# Fitting a minibinder to an ANTAR domain-containing protein

The target was an ANTAR domain-containing protein from Phytoactinopolyspora, or possibly one domain of it. Its site was largely helical and rich in leucine, isoleucine, valine and alanine, interspersed with polar residues such as threonine, serine and histidine.

Target sequence: MHHSLSVELAALARELHSDLDVTQTLQAILQHAPTITGCDHASVILGDGQPYEVTSATDRQAERADRFQLEIGEGPSVTAMTARLPVVVADIPGETRWSRWTTEAAQLGLQGAVSLRLGTHRSSLGALSLYSSHTDWVQHDQIDSARLCARLASVAVASTQRISALRRAVDDRTVVGQAQGILQERHGIDTEKAFTVLTAYARRRRIDVSDAAEEIISGRGHADA

Starting binder, 63 residues: MSYEDLLKKDGKLTVEDMFEILKENVKNKQQGLIVFMYAYSKSKKEGTDSEAIDEMLEYVLSL

The predicted pose of the binder on its target:
């Protein structure tokens, strides 16, 4: 298939007019990672209060290399999740830090790896891992390019999480409104006083207002007027 | 420069053209990152000047 700049423009236009989620952005980063870093395979592991999982990969080799690390609890990707610096494996067959992983990775034909933490200074969101079939691939320029890819992936995930937090806040307002309605009926009070009762209850219990609302709705909590 | 004006360039998009598309059409960071990845990949393939790439990156990160 002949690939032209007109096709690039069409792809760009499609991205500008569609609603995007973190998966699409990560897929775009991974799609371009080979050109930018010289890797052959790439994958992303994410976990944000949930079990870590491989959420994006260029191919089966990258997916398997990362999934196996999660299964056995060792490897450059798992190590990178808590590392400040890139985890570099210049020669996978000769690597001794993670013998179980290197055996599997070598069988997949992987020769070099760079794994980088995704996240902020205060939290780890997961890892970006880049793999090559060539041992000579890992050099300073490739590591710097990989760090930029990880930085961009971290930004993409963090931005999407902020949007998700706003959506959860909207859902919480619905639950609060339901609890207010129950308190209004139960105590014969108006909406504003019902909210005051609910927030006082939450404060006494040292829980979020939405948690307090869930208790009222479920019949577990009793808030006094 | 509008999206329609860029289509008329028929595959002759420069990094600077992509930056103009970004500034005029992109409203959120996810879209900005995608446009940046296309531009950066193109710059790497062609060995072009990286000054526009640096400015574009700073812009996207500020969104």
């Amino acid at each position: 298939m002949h690939h032209s700049l007109s096709v690039e423009l069409a792809a760009l236009a499609r991205e500008l007019h569609s609603d995007l989620d973190v998966t699409q952005t990560l897929q775009a980063i991974l799609q371009h990672a080979p050109t930018i870093t010289g890797c052959d395979h790439a994958s992303v592991i994410l976990g944000d209060g949930q079990p870590y999982e491989v959420t994006s990969a260029t191919d089966r080799q990258a997916e398997r290399a990362d999934r196996f690390q999660l299964e056995i609890g060792e490897g450059p990707s798992v190590t990178a999740m808590t590392a400040r610096l890139p985890v570099v494996v210049a020669d996978i067959p000769g690597e001794t830090r993670w013998s179980r992983w290197t055996t599997e990775a070598a069988q997949l034909g992987l020769q070099g790896a760079v794994s980088l933490r995704l996240g902020t200074h205060r939290s780890s969101l997961g890892a970006l891992s880049l793999y090559s079939s060539h041992t000579d691939w890992v050099q300073h320029d490739q590591i710097d390019s990989a760090r930029l890819c990880a930085r961009l992936a971290s930004v993409a995930v963090a931005s999407t999480q902020r949007i998700s937090a706003l959506r959860r806040a909207v859902d919480d307002r619905t639950v609060v409104g339901q609890a207010q309605g129950i308190l209004q009926e139960r105590h014969g009070i108006d909406t504003e006083k019902a909210f005051t009762v609910l927030t006082a209850y939450a404060r006494r219990r040292r829980i979020d207002v939405s948690d307090a609302a869930e208790e009222i709705i479920s019949g577990r909590g009793h808030a006094d007027a | 420069m509008s999206y329609e004006d860029l289509l008329k360039k028929d595959g002759k998009l420069t990094v600077e053209d992509m930056f103009e598309i970004l500034k005029e059409n992109v409203k959120n960071k996810q879209q900005g990152l995608i446009v940046f990845m296309y531009a950066y990949s193109k710059s790497k393939k062609e060995g072009t000047d990286s000054e526009a790439i640096d400015e574009m990156l700073e812009y996207v990160l500020s969104l």

All structures and binding outcomes here were computed predictions, and none was measured. Each mutant was compared with the parent sequence, the best design up to that point.

## The middle and far end of binder helix 3

The first mutation was L to I at position 33, where leucine lay against target T25, L152 and A156. It made for a better predicted binder and was kept. Isoleucine held those contacts and added target I29 and V155, so its branching probably suited this hydrophobic patch, although binder V26 lost target L16.

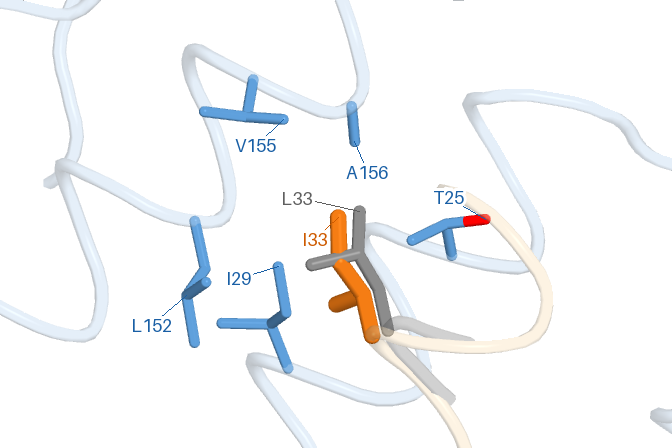
L to I at position 33, with the old side chain gray, the new one orange, and target T25, I29, L152, V155 and A156 blue. Each close-up shows one of several predicted models, with close polar atoms joined by dashes; the discussion ignores those that don't recur across predictions.

Next came Y to D at position 40 and K to M at position 45. The tyrosine had covered target I36 and L148, and the lysine target T35. Predicted affinity was far lower than the parent's. No reliable pose emerged, but replacing a ring with a charge beside hydrophobic residues was plausibly costly.

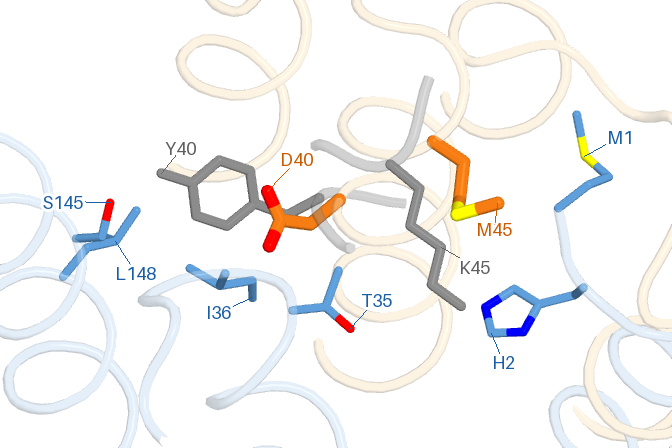
Y to D at position 40 and K to M at position 45, overlaid on the parent's pose near target T35, I36 and L148.

## Binder helices 1 and 2 alongside helix 3

One mutant combined Y to L at position 3, D to I at position 10 and Q to A at position 31. Binder Y3 had touched target A13, the aspartate had no steady partner, and binder Q31 had met target L20 and hydrogen-bonded to the target's L16 backbone. Computed affinity turned out higher, and all three were carried forward. Binder L3 reached target L12, E15 and L16, binder I10 met target E8, L9 and L12, and the alanine still touched target L16. Better coverage of these leucines may have outweighed the lost hydrogen bond.

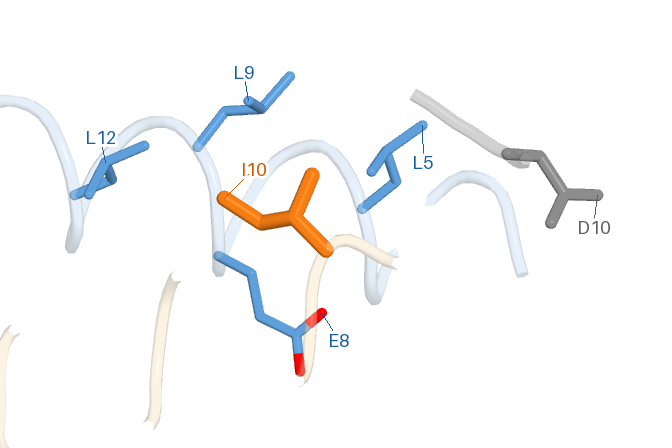
D to I at position 10 near target E8, L9 and L12, with the old binder overlaid on the new pose.

E to K at position 20 and E to Q at position 46 replaced glutamates that lacked steady target contacts. With both introduced, binding was predicted to improve, and this became the parent sequence. Neither new residue engaged the target, so the effect was possibly indirect or electrostatic. Elsewhere, binder I21 gained target L9, and binder K44 gained target I36 and a hydrogen bond to target S145.

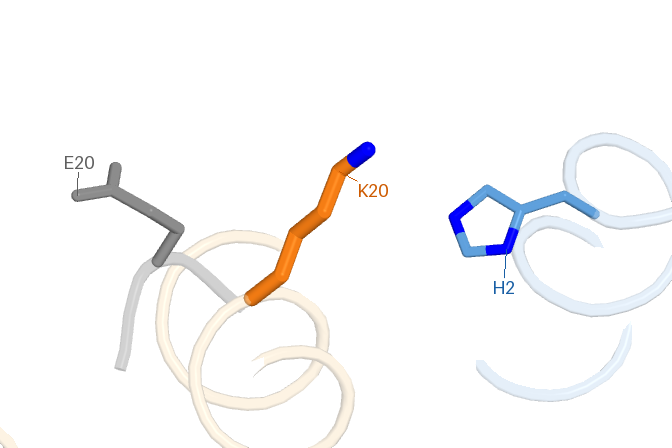
E to K at position 20, shown with target H2.

## Along the contact face of binder helix 3

D to N at position 17 and E to H at position 24 accompanied S to H at position 41. The aspartate had grazed target H2, the glutamate had no steady partner, and the serine had hydrogen-bonded to target H32. Affinity was expected to fall sharply in a binder carrying all three. Binder H41 kept the bond and added target T35, while the other two made no steady contact, leaving the drop unexplained.

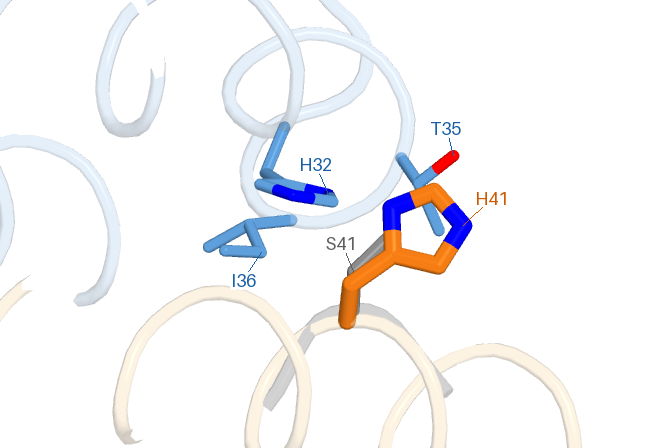
S to H at position 41 beside target H32, T35 and I36.

Q to L at position 30 was paired with I to T at position 34. The glutamine had hydrogen-bonded to target T25, S159 and the A156 backbone, and the isoleucine had rested on target T25 and A28. After these mutations, modelled affinity was lower. The leucine's backbone and the threonine both bonded to target T25, which perhaps could not repay the loss of glutamine's side-chain bonds and of packing against target A28.

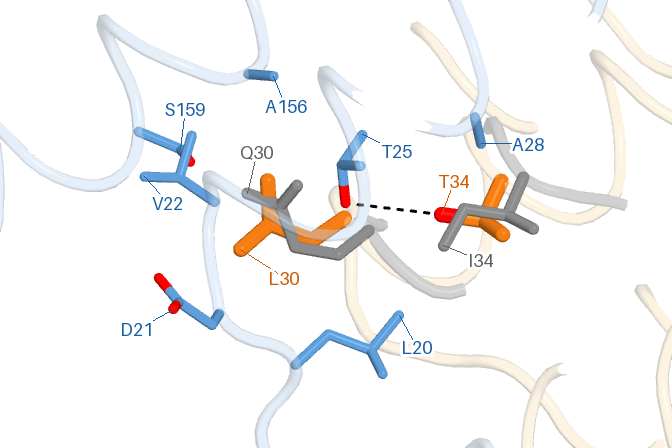
Q to L at position 30 and I to T at position 34 among target T25, A28, A156 and S159.

F to I at position 36 and K to F at position 45 altered a ring lying on target L148 and L152 and the lysine beside target T35. The pair made for a far worse predicted binder. Isoleucine retained only target L152, and the new phenylalanine merely brushed target T35. Binder L57 also lost target L148, so uncovering that leucine may have contributed.

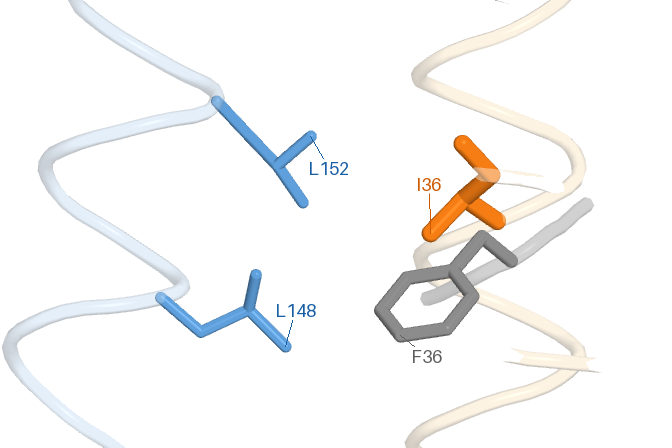
F to I at position 36 against target L148 and L152.

N to F at position 28 came with K to Y at position 44. The loop asparagine had skimmed target H17 and L20, while the lysine had engaged target I36 and S145. Computed affinity appeared far below the parent's. The complex could not be placed with confidence, so blaming the lysine's lost hydrogen bond would be a guess.

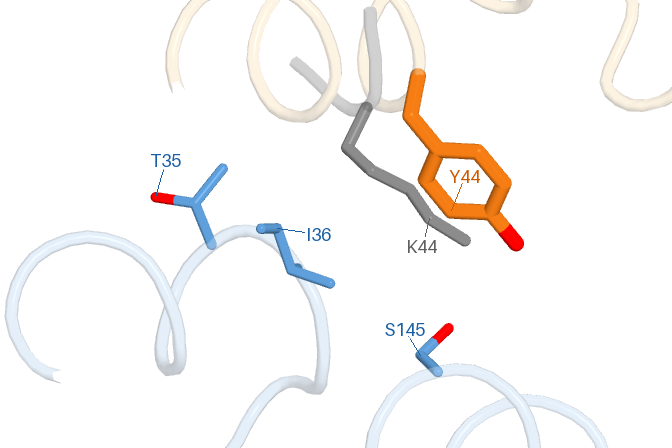
K to Y at position 44, overlaid on the parent's pose near target T35, I36 and S145.

Another mutant carried K to R at position 20, K to L at position 29 and I to F at position 34. Binder K20 had no steady partner, binder K29 had touched target V155, and binder I34 target T25 and A28. Predicted affinity turned out much lower. Arginine stayed unengaged and leucine kept target V155, but phenylalanine traded target T25 for L20 and Q24, suggesting that the ring fitted isoleucine's space poorly.

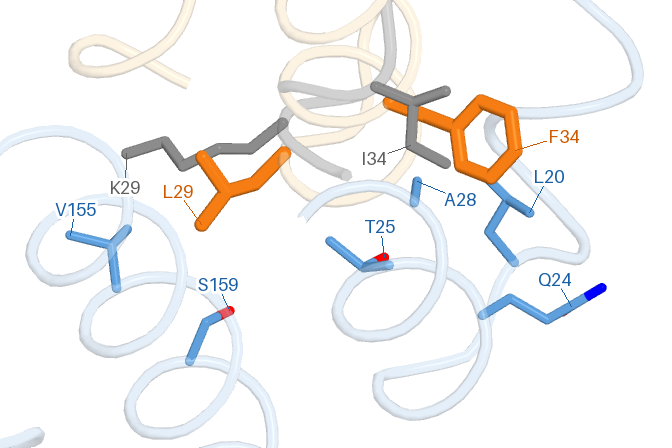
I to F at position 34 and K to L at position 29, with target L20, Q24, T25, A28 and V155.

N to Q at position 25, in light contact with target A13, was combined with K to Y at position 44, beside target I36 and S145. With these introduced, binding was predicted to weaken greatly. Glutamine settled against target A13, and tyrosine against target T35 and I36. The hydrogen bonds from binder K44 to target S145 and from binder Q30 to target S159 both disappeared, possibly costing more than the added packing returned.

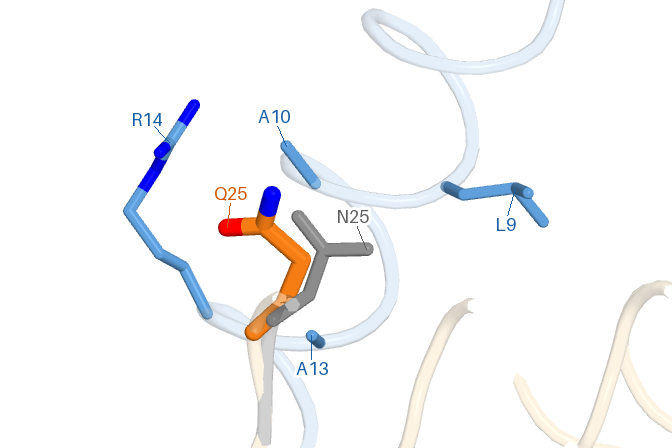
N to Q at position 25 near target L9, A10, A13 and R14.

D to L at position 17 and Y to R at position 40 replaced the aspartate grazing target H2 and the ring spanning target I36 and L148. A binder carrying both was expected to lose affinity. Leucine found no steady partner, and arginine kept only target I36. As with the earlier aspartate at position 40, a charged residue seemed a poor substitute on this nonpolar surface.

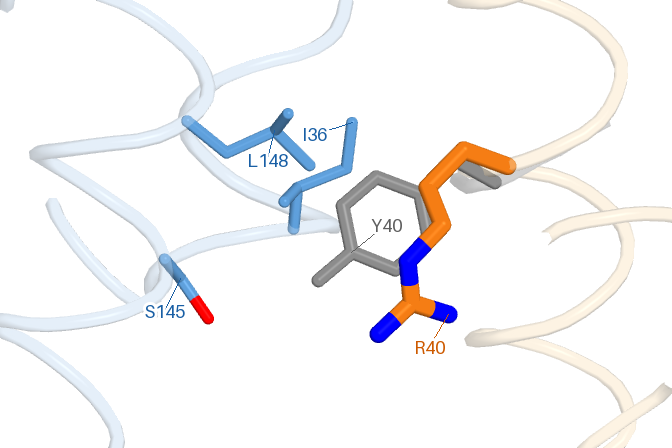
Y to R at position 40 beside target I36, S145 and L148.

N to D at position 25 joined I to T at position 34, changing residues that had faced target A13 and target T25 and A28, respectively. Afterward, computed affinity was far lower. No trustworthy pose was available, though both mutants with this threonine were consistent with position 34 preferring a nonpolar side chain.

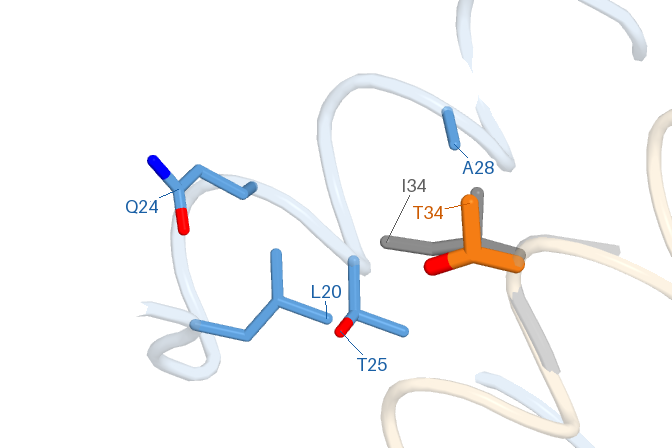
I to T at position 34, overlaid on the parent's pose near target Q24, T25 and A28.

M to F at position 37 and Y to R at position 38 changed neighbors that both touched target H32, the methionine also reaching target I29. Together they made for a worse binder in the prediction. Phenylalanine added target I36, C149 and L152, whereas arginine hardly reached target H32. Crowding by the new ring or loss of tyrosine's packing could have outweighed the wider contact.

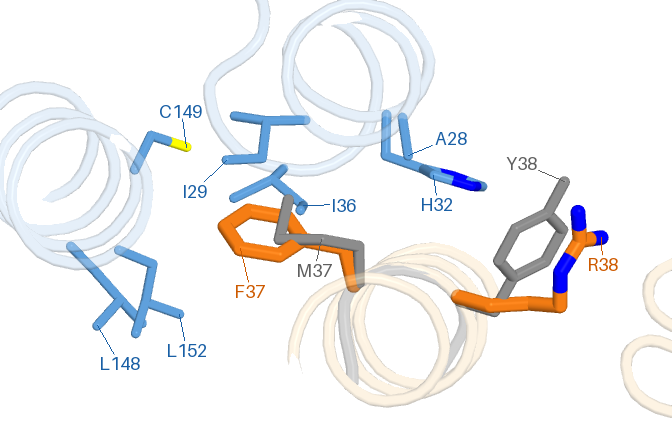
M to F at position 37 and Y to R at position 38, with target I29, H32, I36, C149 and L152.

## The flanking helices and the central patch

L to I at position 6 altered a helix 1 residue resting on target L12. Predicted affinity seemed about the same, and the parent sequence was retained. Isoleucine touched target L12 and L16, suggesting that either isomer served here.

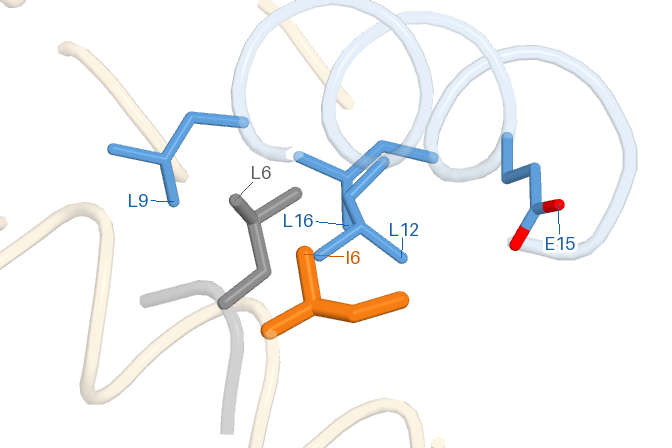
L to I at position 6 near target L9, L12, E15 and L16.

I to V at position 21 and L to S at position 61 shortened two side chains. The first had pressed on target L9, and the second had skirted target R151, L152 and V155. Modelled affinity turned out far lower. Valine scarcely reached target L9, while serine hydrogen-bonded to target R151. The lost hydrophobic bulk may have loosened the interface or the binder's own fold.

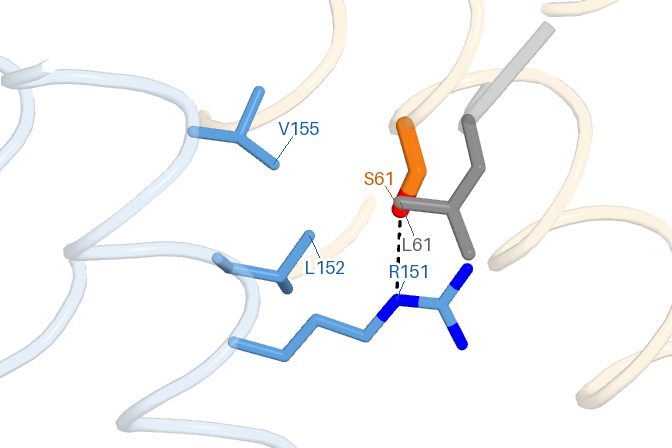
L to S at position 61 beside target R151, L152 and V155.

L to Y at position 3 came with S to Q at position 41. The leucine had only brushed target L16, L20 and Q24 in this parent, and the serine had bonded to target H32. With both in place, binding was predicted to weaken markedly. Tyrosine met target L16, and glutamine spread over target H32, T35 and I36 without the hydrogen bond. Together with the earlier histidine, this hinted that position 41 favored a small residue.

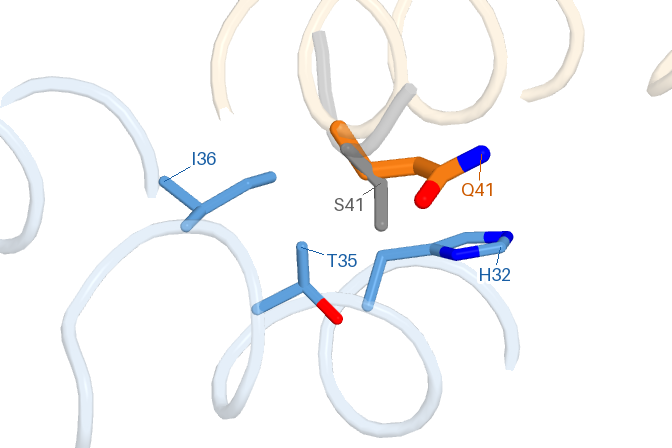
S to Q at position 41 against target H32, T35 and I36.

I to Y at position 21 and I to R at position 33 replaced the contact with target L9 and the side chain nestled among target T25, I29, L152, V155 and A156. Affinity was expected to fall steeply in this mutant. Its pose was uncertain, but burying a charge in that hydrophobic patch was a likely penalty.

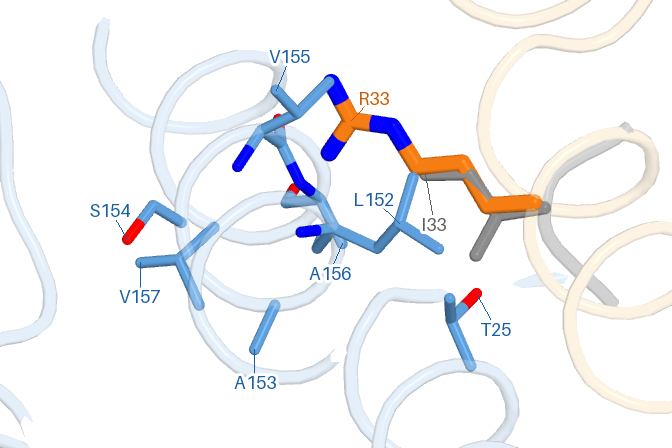
I to R at position 33, overlaid on the parent's pose near target T25, L152, V155 and A156.

M to R at position 1, I to F at position 34 and L to I at position 57 came together. The methionine had no steady partner, binder I34 had touched target T25 and A28, and binder L57 target L148. After the mutations, predicted affinity was lower. Arginine stayed unengaged and binder I57 kept target L148. Phenylalanine again left target T25, reaching target L16, L20 and Q24 instead, perhaps because of its bulk.

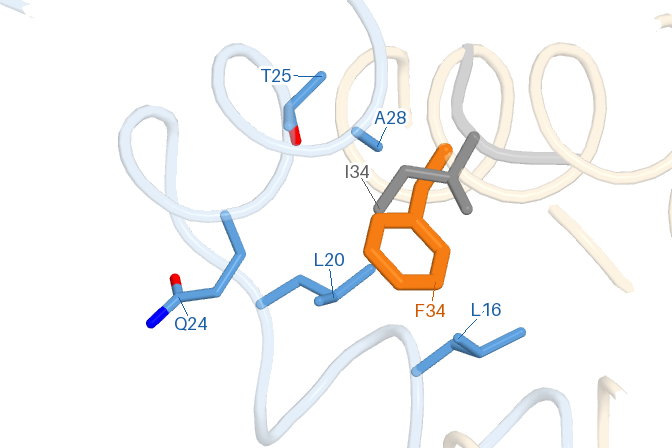
I to F at position 34 among target L16, L20, Q24, T25 and A28.

## The whole interface

The best design was the fourth mutant, predicted to bind far better than the start, with a confidently modelled interface. It carried Y to L at position 3, D to I at position 10, E to K at position 20, Q to A at position 31, L to I at position 33 and E to Q at position 46.

Final sequence: MSLEDLLKKIGKLTVEDMFKILKENVKNKQAGIIVFMYAYSKSKKQGTDSEAIDEMLEYVLSL

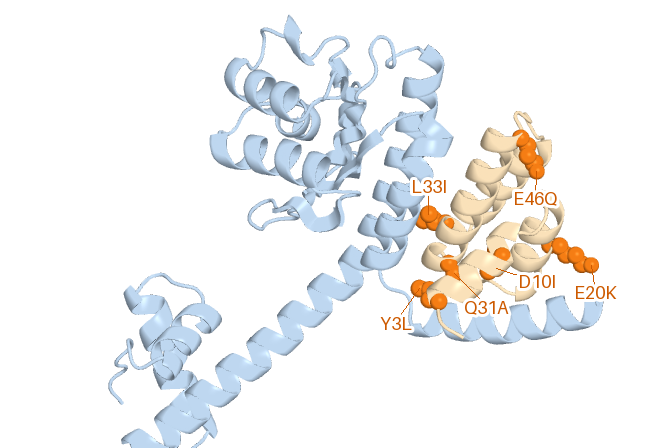
The final complex, with the target pale blue, the binder pale orange and side chains changed from the start as orange spheres.

The predictions favored an interface carried by binder helix 3. Isoleucine at position 33 had the clearest support, since the other preferences mostly came from grouped mutations. Those pointed to medium-sized hydrophobic residues at binder positions 34 and 37, aromatic rings at 36, 38 and 40, and hydrogen bonds from binder Q30, S41 and K44. On the flanks, they favored aliphatic residues at binder positions 6, 21 and 57, facing target leucines.

The predictions disfavored mutants with charge at binder positions 33 or 40, threonine or phenylalanine at 34, larger residues at 41, or tyrosine at 44. Extra contacts alone were not enough: this target appeared to want closely fitting nonpolar side chains, with the surrounding hydrogen bonds intact.